Side-chain choices for a minibinder against a Lachnospiraceae helix-turn-helix domain

The target is a helix-turn-helix domain from Lachnospiraceae, with this sequence: MSAKKKHEKLLDYLTIAKAADGDAIAMEAVLRHYRPYMRSLAKREPDEHGRAHVDEEMLHRLEAKLAAKVLLFRTE

The starting binder is a helical protein of 75 residues: NIEELIEMIEENLEIQRALSRVLIKLIKELKKSKDPEAKKKIIKQIKFYAKLLRIAAKQFAKLIKAAEKAAEEDQ

Co-folded model of the target and the binder:
Amino acid sequence: MSAKKKHEKLLDYLTIAKAADGDAIAMEAVLRHYRPYMRSLAKREPDEHGRAHVDEEMLHRLEAKLAAKVLLFRTE
Amino acid sequence: NIEELIEMIEENLEIQRALSRVLIKLIKELKKSKDPEAKKKIIKQIKFYAKLLRIAAKQFAKLIKAAEKAAEEDQ
């Protein structure tokens, strides 16, 4: 468990740096890492039966926005 | 209101600018590449960012339409 968490933190740092440089594999990893959070933001209010749907259009917009923000991240 | 839509349009254009900039960089790298395997990797990256740019462009069109409607309703 602890070794896996160490690798995850290091990968996140290195992954973010590579993604900011435009590496698509790294960018895909960043999007995948934050996808559960973005899905939570894209959920509509639960209906009468407690069912909440992900707004797929909103999710796609959040993904494009995150990618752009990472690209604008200054690594200089 | 229209002021909020204008701000969303500005943000969308910055997103498109960032995505376009990385695509231009990748196209330049593709032009310089001589290795077929390197070319395949670069094209895959271009496809990835092109999809994101298409998403942003679709949202831009929706924002323009919403701004037009908001301006009409202010009459």
């Amino acid at each position: 468990m602890s070794a896996k968490k160490k690798h995850e933190k290091l990968l996140d740092y290195l992954t973010i740096a590579k993604a900011a440089d435009g590496d698509a594999i790294a960018m895909e990893a960043v999007l995948r890492h934050y996808r559960p959070y973005m899905r939570s933001l894209a959920k509509r209010e639960p209906d009468e039966h407690g069912r909440a749907h992900v707004d797929e259009e909103m999710l796609h917009r959040l993904e494009a926005k995150l990618a752009a923000k990472v690209l604008l991240f200054r690594t200089e | 209101n229209i002021e909020e839509l204008i701000e969303m349009i500005e943000e969308n254009l910055e997103i498109q600018r960032a995505l376009s900039r990385v695509l231009i960089k990748l196209i330049k790298e593709l032009k310089k590449s001589k290795d077929p395997e390197a070319k395949k990797k670069i094209i895959k990256q271009i496809k990835f960012y092109a999809k994101l740019l298409r998403i942003a462009a679709k949202q831009f069109a929706k924002l323009i339409k919403a701004a037009e409607k908001a301006a009409e309703e202010d009459q």

The site spans two mostly helical stretches of the target, Asp21 to Leu31 and Glu57 to Leu72, with Gly22 and Asp23 in a loop. It mixes alanines and larger nonpolar side chains with charged ones. All structures and binding effects here come from computer prediction, not laboratory measurement.

Each candidate is compared with the reference, meaning the best design so far. Replaced residues always belong to the binder, and the residues they touch belong to the target.

The first candidate has phenylalanine in place of Tyr49 and tyrosine in place of Leu52, both on the binder's second helix. Tyr49 hydrogen-bonds to the Gly22 backbone and rests against Gly22, Ala24 and Met27, while Leu52 only grazes Ala64 and Ala67. Predicted binding is improved, and this becomes the reference. Phe49 gives up the hydrogen bond but adds Leu71 to its neighbors. Tyr52 lies against Leu31, Glu63 and Ala64 and hydrogen-bonds to Glu63. Its ring plausibly fills space that leucine leaves empty, though this pair alone cannot assign the credit.

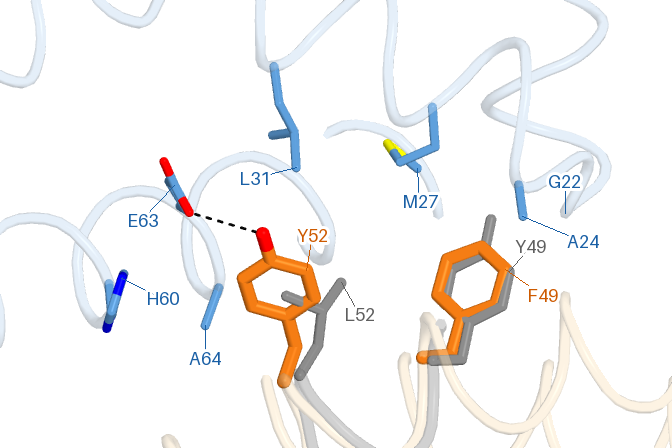
Phenylalanine for Tyr49 and tyrosine for Leu52 near target Gly22, Met27, Leu31 and Glu63, with old side chains gray, new ones orange and target residues blue. These views use one predicted model apiece and draw its polar contacts as dashes; the text counts only contacts that most of the models share.

Next come tyrosine in place of Phe49, which touches Gly22, Ala24, Met27 and Leu71, and glutamine in place of Tyr52, which reaches Leu31, Glu63 and Ala64. Predicted binding is greatly reduced, and the model finds no reliable arrangement of the two proteins. Since the starting design accommodates Tyr49, suspicion falls on glutamine, which can hydrogen-bond but lacks a broad nonpolar face.

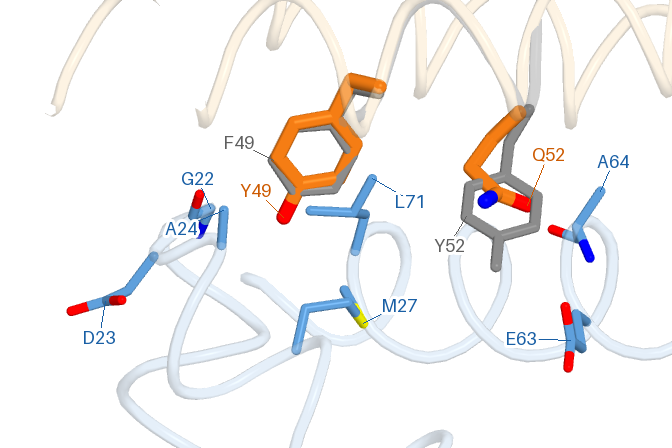
Tyrosine for Phe49 and glutamine for Tyr52, with target Gly22, Met27, Glu63 and Ala64.

Another candidate puts tryptophan in place of both Ala18 and Tyr52. Ala18, on the first helix, sits against Ala68 and Leu72, and Tyr52 holds its hydrogen bond to Glu63. The result is a large reduction in predicted binding, with no trustworthy complex to inspect. Either double ring could be too bulky for its space.

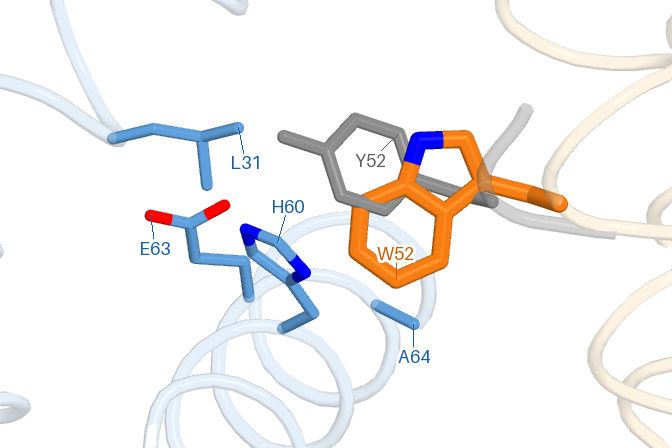
Tryptophan for Tyr52, laid onto the earlier design's pose, beside target Leu31, His60, Glu63 and Ala64.

Lysine in place of Leu26 is paired with serine in place of Gln59. Leu26, on the first helix, has no lasting target contact, and Gln59, on the second, leans on Arg61. This pair improves predicted binding and is carried forward. Lys26 reaches Gly22 and hydrogen-bonds to its backbone, while Ser59 still touches Arg61. An exposed loop carbonyl is a natural partner for lysine's amino group, which may explain the gain, although serine could contribute.

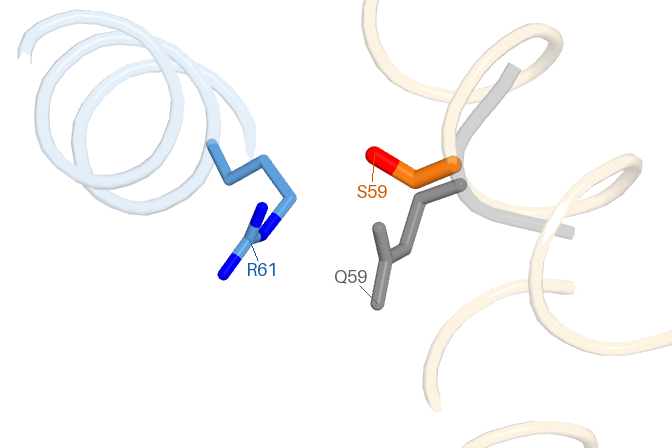
Serine for Gln59, next to target Arg61.

The following candidate has glutamate in place of Met8 and phenylalanine in place of Leu19, both on the first helix. Met8 makes no steady contact, and Leu19 just brushes Leu71. Predicted binding is essentially unchanged, so the reference stays. Glu8 also stays clear of the target, while Phe19 spreads over Ala64, Ala67, Ala68 and Leu71. These added contacts bring no evident benefit, and the structure does not show why.

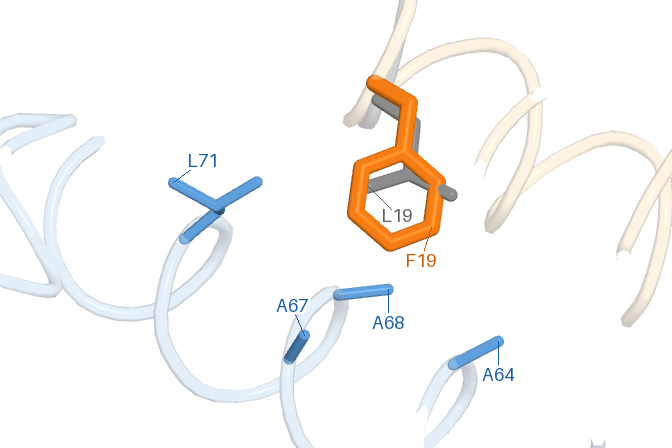
Phenylalanine for Leu19, with target Ala64, Ala67, Ala68 and Leu71.

Now take methionine in place of Lys25 and leucine in place of Phe48. Lys25 forms a salt bridge and a backbone hydrogen bond with Asp21, and Phe48 covers Ala24, Met27, Glu28 and Leu31. Predicted binding is sharply reduced. Met25 loses touch with the target, Leu48 keeps only Ala24 and Met27, and the binder's Lys26 loses its hydrogen bond to Gly22. A looser hold on the loop and a smaller nonpolar cover probably both matter.

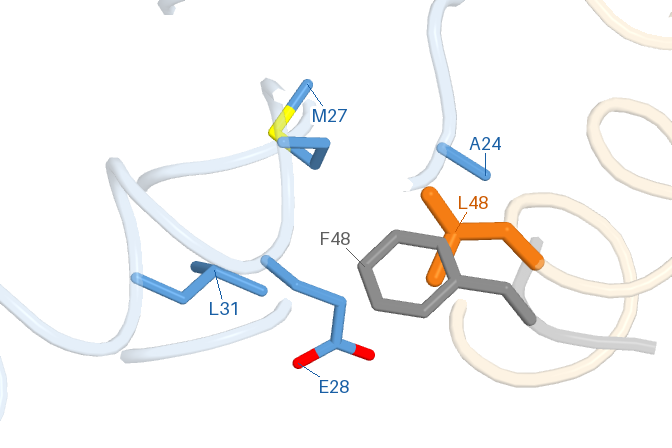
Leucine for Phe48, with target Ala24, Met27, Glu28 and Leu31.

Arginine in place of Glu14 comes with lysine in place of Ala18. Glu14 lies at the fringe of Lys69, and Ala18 meets Ala68 and Leu72. Here predicted binding is greatly reduced, and the binder cannot be placed with confidence. Added positive charge near the target's Lys69 may be repelled, and a long charged side chain may fit poorly where alanine sat.

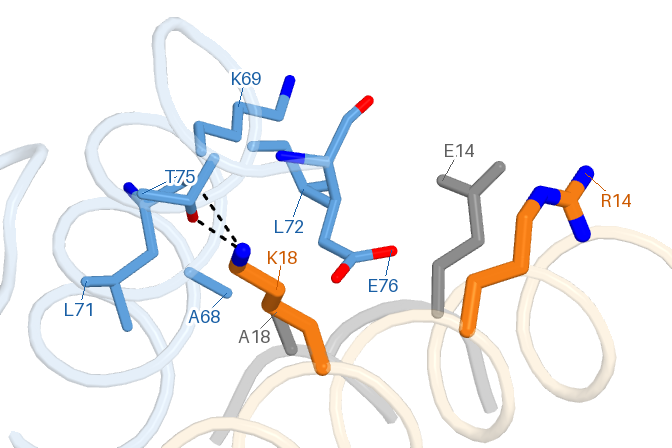
Arginine for Glu14 and lysine for Ala18, near target Ala68, Lys69, Leu71 and Leu72.

A related candidate has aspartate in place of Glu14 and arginine in place of Ala18, again changing the residues beside Lys69 and against Ala68 and Leu72. It reduces predicted binding, though less severely. Asp14 makes no steady contact, and Arg18 touches the same residues as alanine did. Arginine thus seems to bring bulk and charge to a nonpolar spot without gaining a partner, although shortening residue 14 may also cost something.

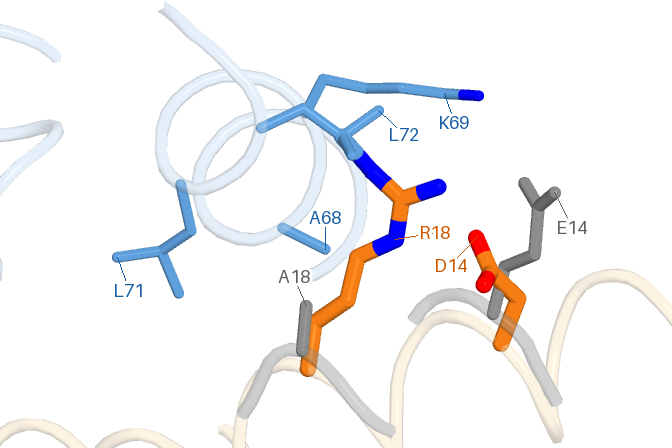
Aspartate for Glu14 and arginine for Ala18, near target Ala68, Lys69, Leu71 and Leu72.

Next, arginine in place of Lys39, a second-helix residue with no regular target contact, accompanies tyrosine in place of Phe49, which touches Gly22, Ala24, Met27 and Leu71. Predicted binding stays about the same, and the reference is kept. Arg39 remains out of contact, while Tyr49 regains the Gly22 hydrogen bond and lets go of Leu71, apparently an even trade. This suggests that position 52 drove both the first candidate's gain and the loss in the glutamine candidate.

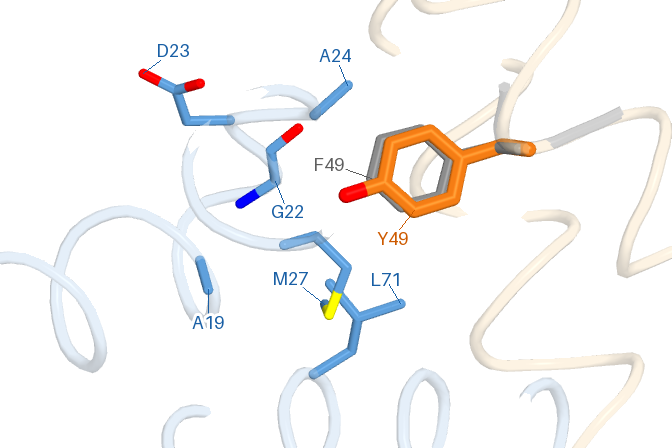
Tyrosine for Phe49, with target Gly22, Ala24, Met27 and Leu71.

Consider tryptophan in place of Glu11 and aspartate in place of Ile55. Glu11, on the first helix, forms a salt bridge with Lys65, and Ile55, on the second, rests against His60 and Arg61. A large reduction in predicted binding follows, and the model settles on no dependable complex. Tryptophan cannot form the salt bridge, and aspartate offers little nonpolar surface, so either could be responsible.

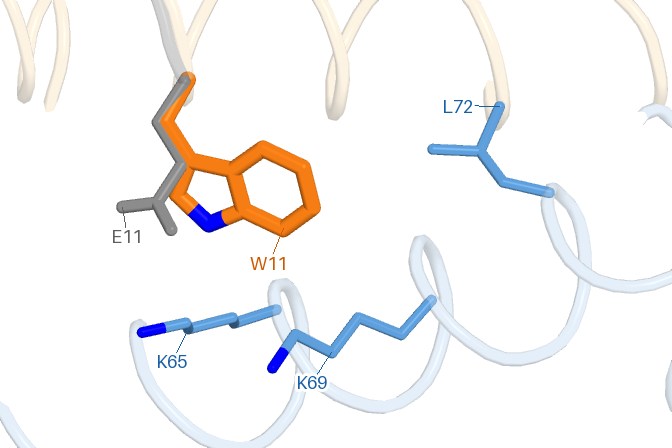
Tryptophan for Glu11, near target Lys65, Lys69 and Leu72.

Another pairing is arginine in place of Ile15 and lysine in place of Ala18. Ile15, on the first helix, lies against Lys65 and Ala68, next to Ala18's contact with Ala68 and Leu72. Predicted binding is reduced. Arg15 touches Ala64, Lys65 and Ala68, but brings its positive charge close to Lys65, and the binder's Glu11 loses its salt bridge there. Lys18 hydrogen-bonds to the Ala68 backbone and touches Phe73 instead of Leu72. Repulsion and the broken bridge probably outweigh the new bond.

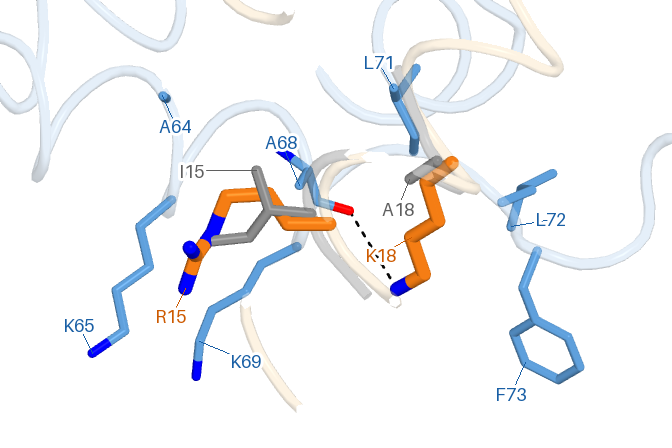
Arginine for Ile15 and lysine for Ala18, with target Lys65, Ala68, Leu72 and Phe73.

Threonine in place of Ser33, a loop residue without steady target contact, is combined with isoleucine in place of Tyr52, the partner of Leu31, Glu63 and Ala64. This greatly reduces predicted binding. Thr33 stays off the target, and Ile52 reaches only Ala64 and Ala67, much like the original leucine. The likely cause is the lost reach to Leu31 and Glu63, including the hydrogen bond, so nonpolar character alone appears insufficient here.

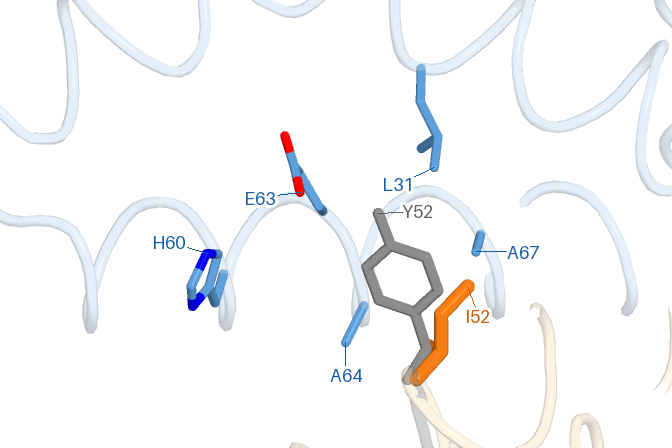
Isoleucine for Tyr52, with target Leu31, Glu63, Ala64 and Ala67.

The next candidate has glutamine in place of Glu11, the salt-bridge partner of Lys65, and leucine in place of Ile55, which touches His60 and Arg61. Predicted binding is again much reduced. Gln11 still touches Lys65 but has no charge to pair with it, and Leu55 keeps His60 while losing Arg61. Both replacements nearly preserve size, which suggests that the charge at 11, the exact shape at 55, or both are important.

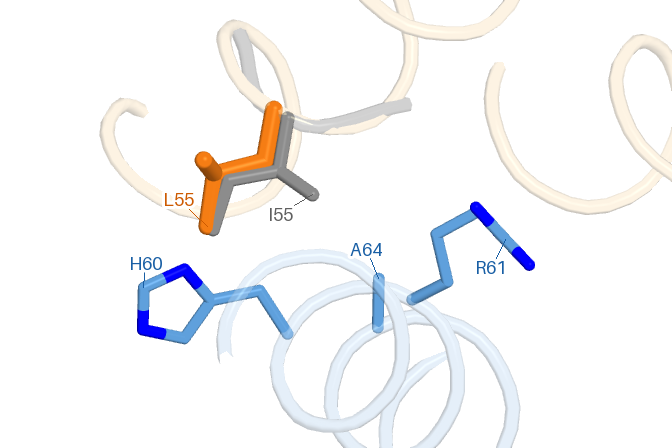
Leucine for Ile55, with target His60, Arg61 and Ala64.

Alanine in place of Tyr52 and serine in place of Ile55 alter the residues facing Leu31, Glu63 and Ala64, and His60 and Arg61, respectively. Predicted binding is heavily reduced, leaving no credible docked structure. Shrinking both side chains presumably strips away much of the second helix's grip.

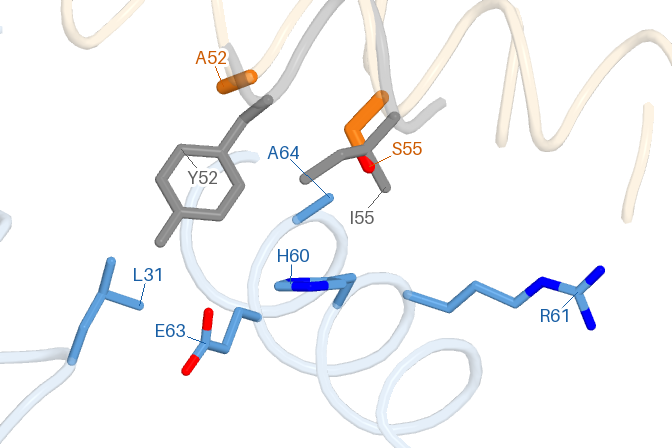
Alanine for Tyr52 and serine for Ile55, with target Leu31, His60, Arg61 and Glu63.

Then comes tryptophan in place of Val22 with tyrosine in place of Gln45. Val22, on the first helix, touches Leu71, and Gln45, on the second, touches Ala24. The reduction in predicted binding is large. Trp22 keeps Leu71 and adds the target's Gly22, Tyr45 still meets Ala24, and the binder's Phe49 loses Ala24. The rings may crowd the target's loop, but the contacts do not explain a loss this big.

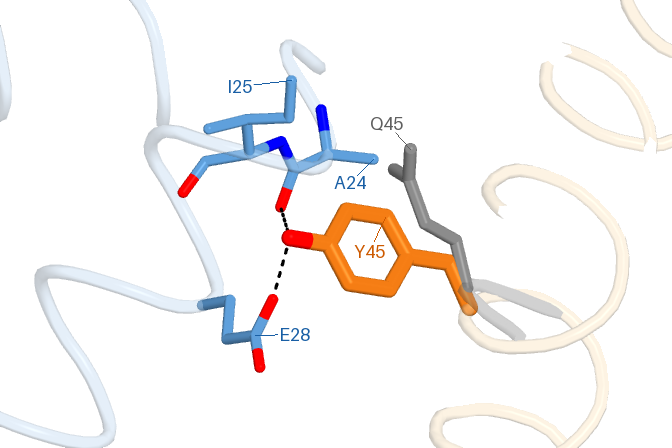
Tyrosine for Gln45, with the old binder laid onto the new pose, near target Ala24, Ile25 and Glu28.

A further candidate has aspartate in place of Gln45, which touches Ala24, and asparagine in place of Lys62, a second-helix residue that forms a salt bridge with Glu57. Predicted binding is improved, making this the reference. Asp45 keeps the Ala24 contact and hydrogen-bonds to its backbone, despite lying near the like-charged Asp23. The binder's Lys41 gains a salt bridge with Asp23, perhaps offsetting that repulsion. Asn62 has no steady contact and Phe49 loses Ala24, so the benefit probably arises from the new polar contacts around the loop, though neither replacement is tested alone.

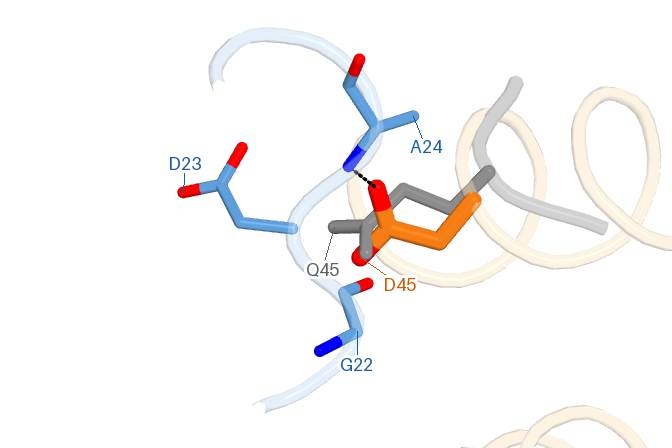
Aspartate for Gln45, with target Gly22, Asp23 and Ala24.

That candidate is the best overall, with predicted binding greatly improved over the start and a confidently modelled interface. It carries Lys26, Asp45, Phe49, Tyr52, Ser59 and Asn62, and its Lys58 pairs with the target's Glu57. Its sequence is: NIEELIEMIEENLEIQRALSRVLIKKIKELKKSKDPEAKKKIIKDIKFFAKYLRIAAKSFANLIKAAEKAAEEDQ

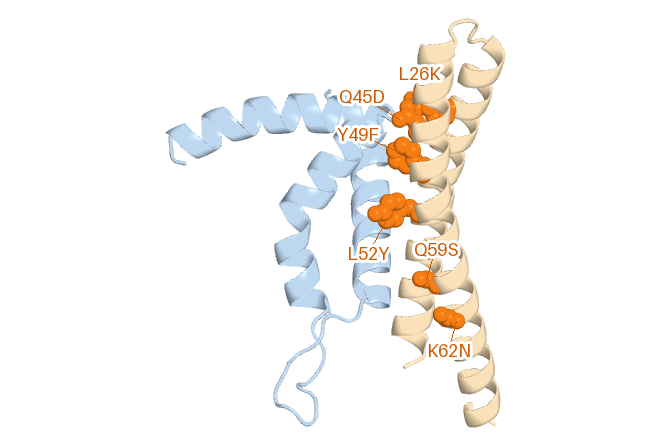
The whole final complex, with the target pale blue, the binder pale orange and side chains that differ from the start as orange spheres.

For this target, the predictions favor an aromatic center on the binder's second helix. The best-supported choice is Tyr52, spanning the target's Leu31 and Ala64 and hydrogen-bonding to Glu63. Beside it, Phe48 and either phenylalanine or tyrosine at 49 cover Met27, while Ile55 fits against His60 and Arg61. On the first helix, the predictions favor compact nonpolar Ile15, Ala18 and Val22 against the target's Ala68, Leu71 and Leu72.

Around that center, they favor matched polar partners: binder Glu11 for target Lys65, Lys25 for Asp21, Lys41 for Asp23, and Lys26 and Asp45 for the backbone of Gly22 and Ala24. Because replacements come in pairs, these individual preferences remain inferences. The changes to avoid, going by the predictions, are positive charge at binder positions 14, 15 and 18, big rings at 18, 22 and 45, loss of charge at 11 or 25, and trading away Phe48, Tyr52 or Ile55, even for a similar side chain.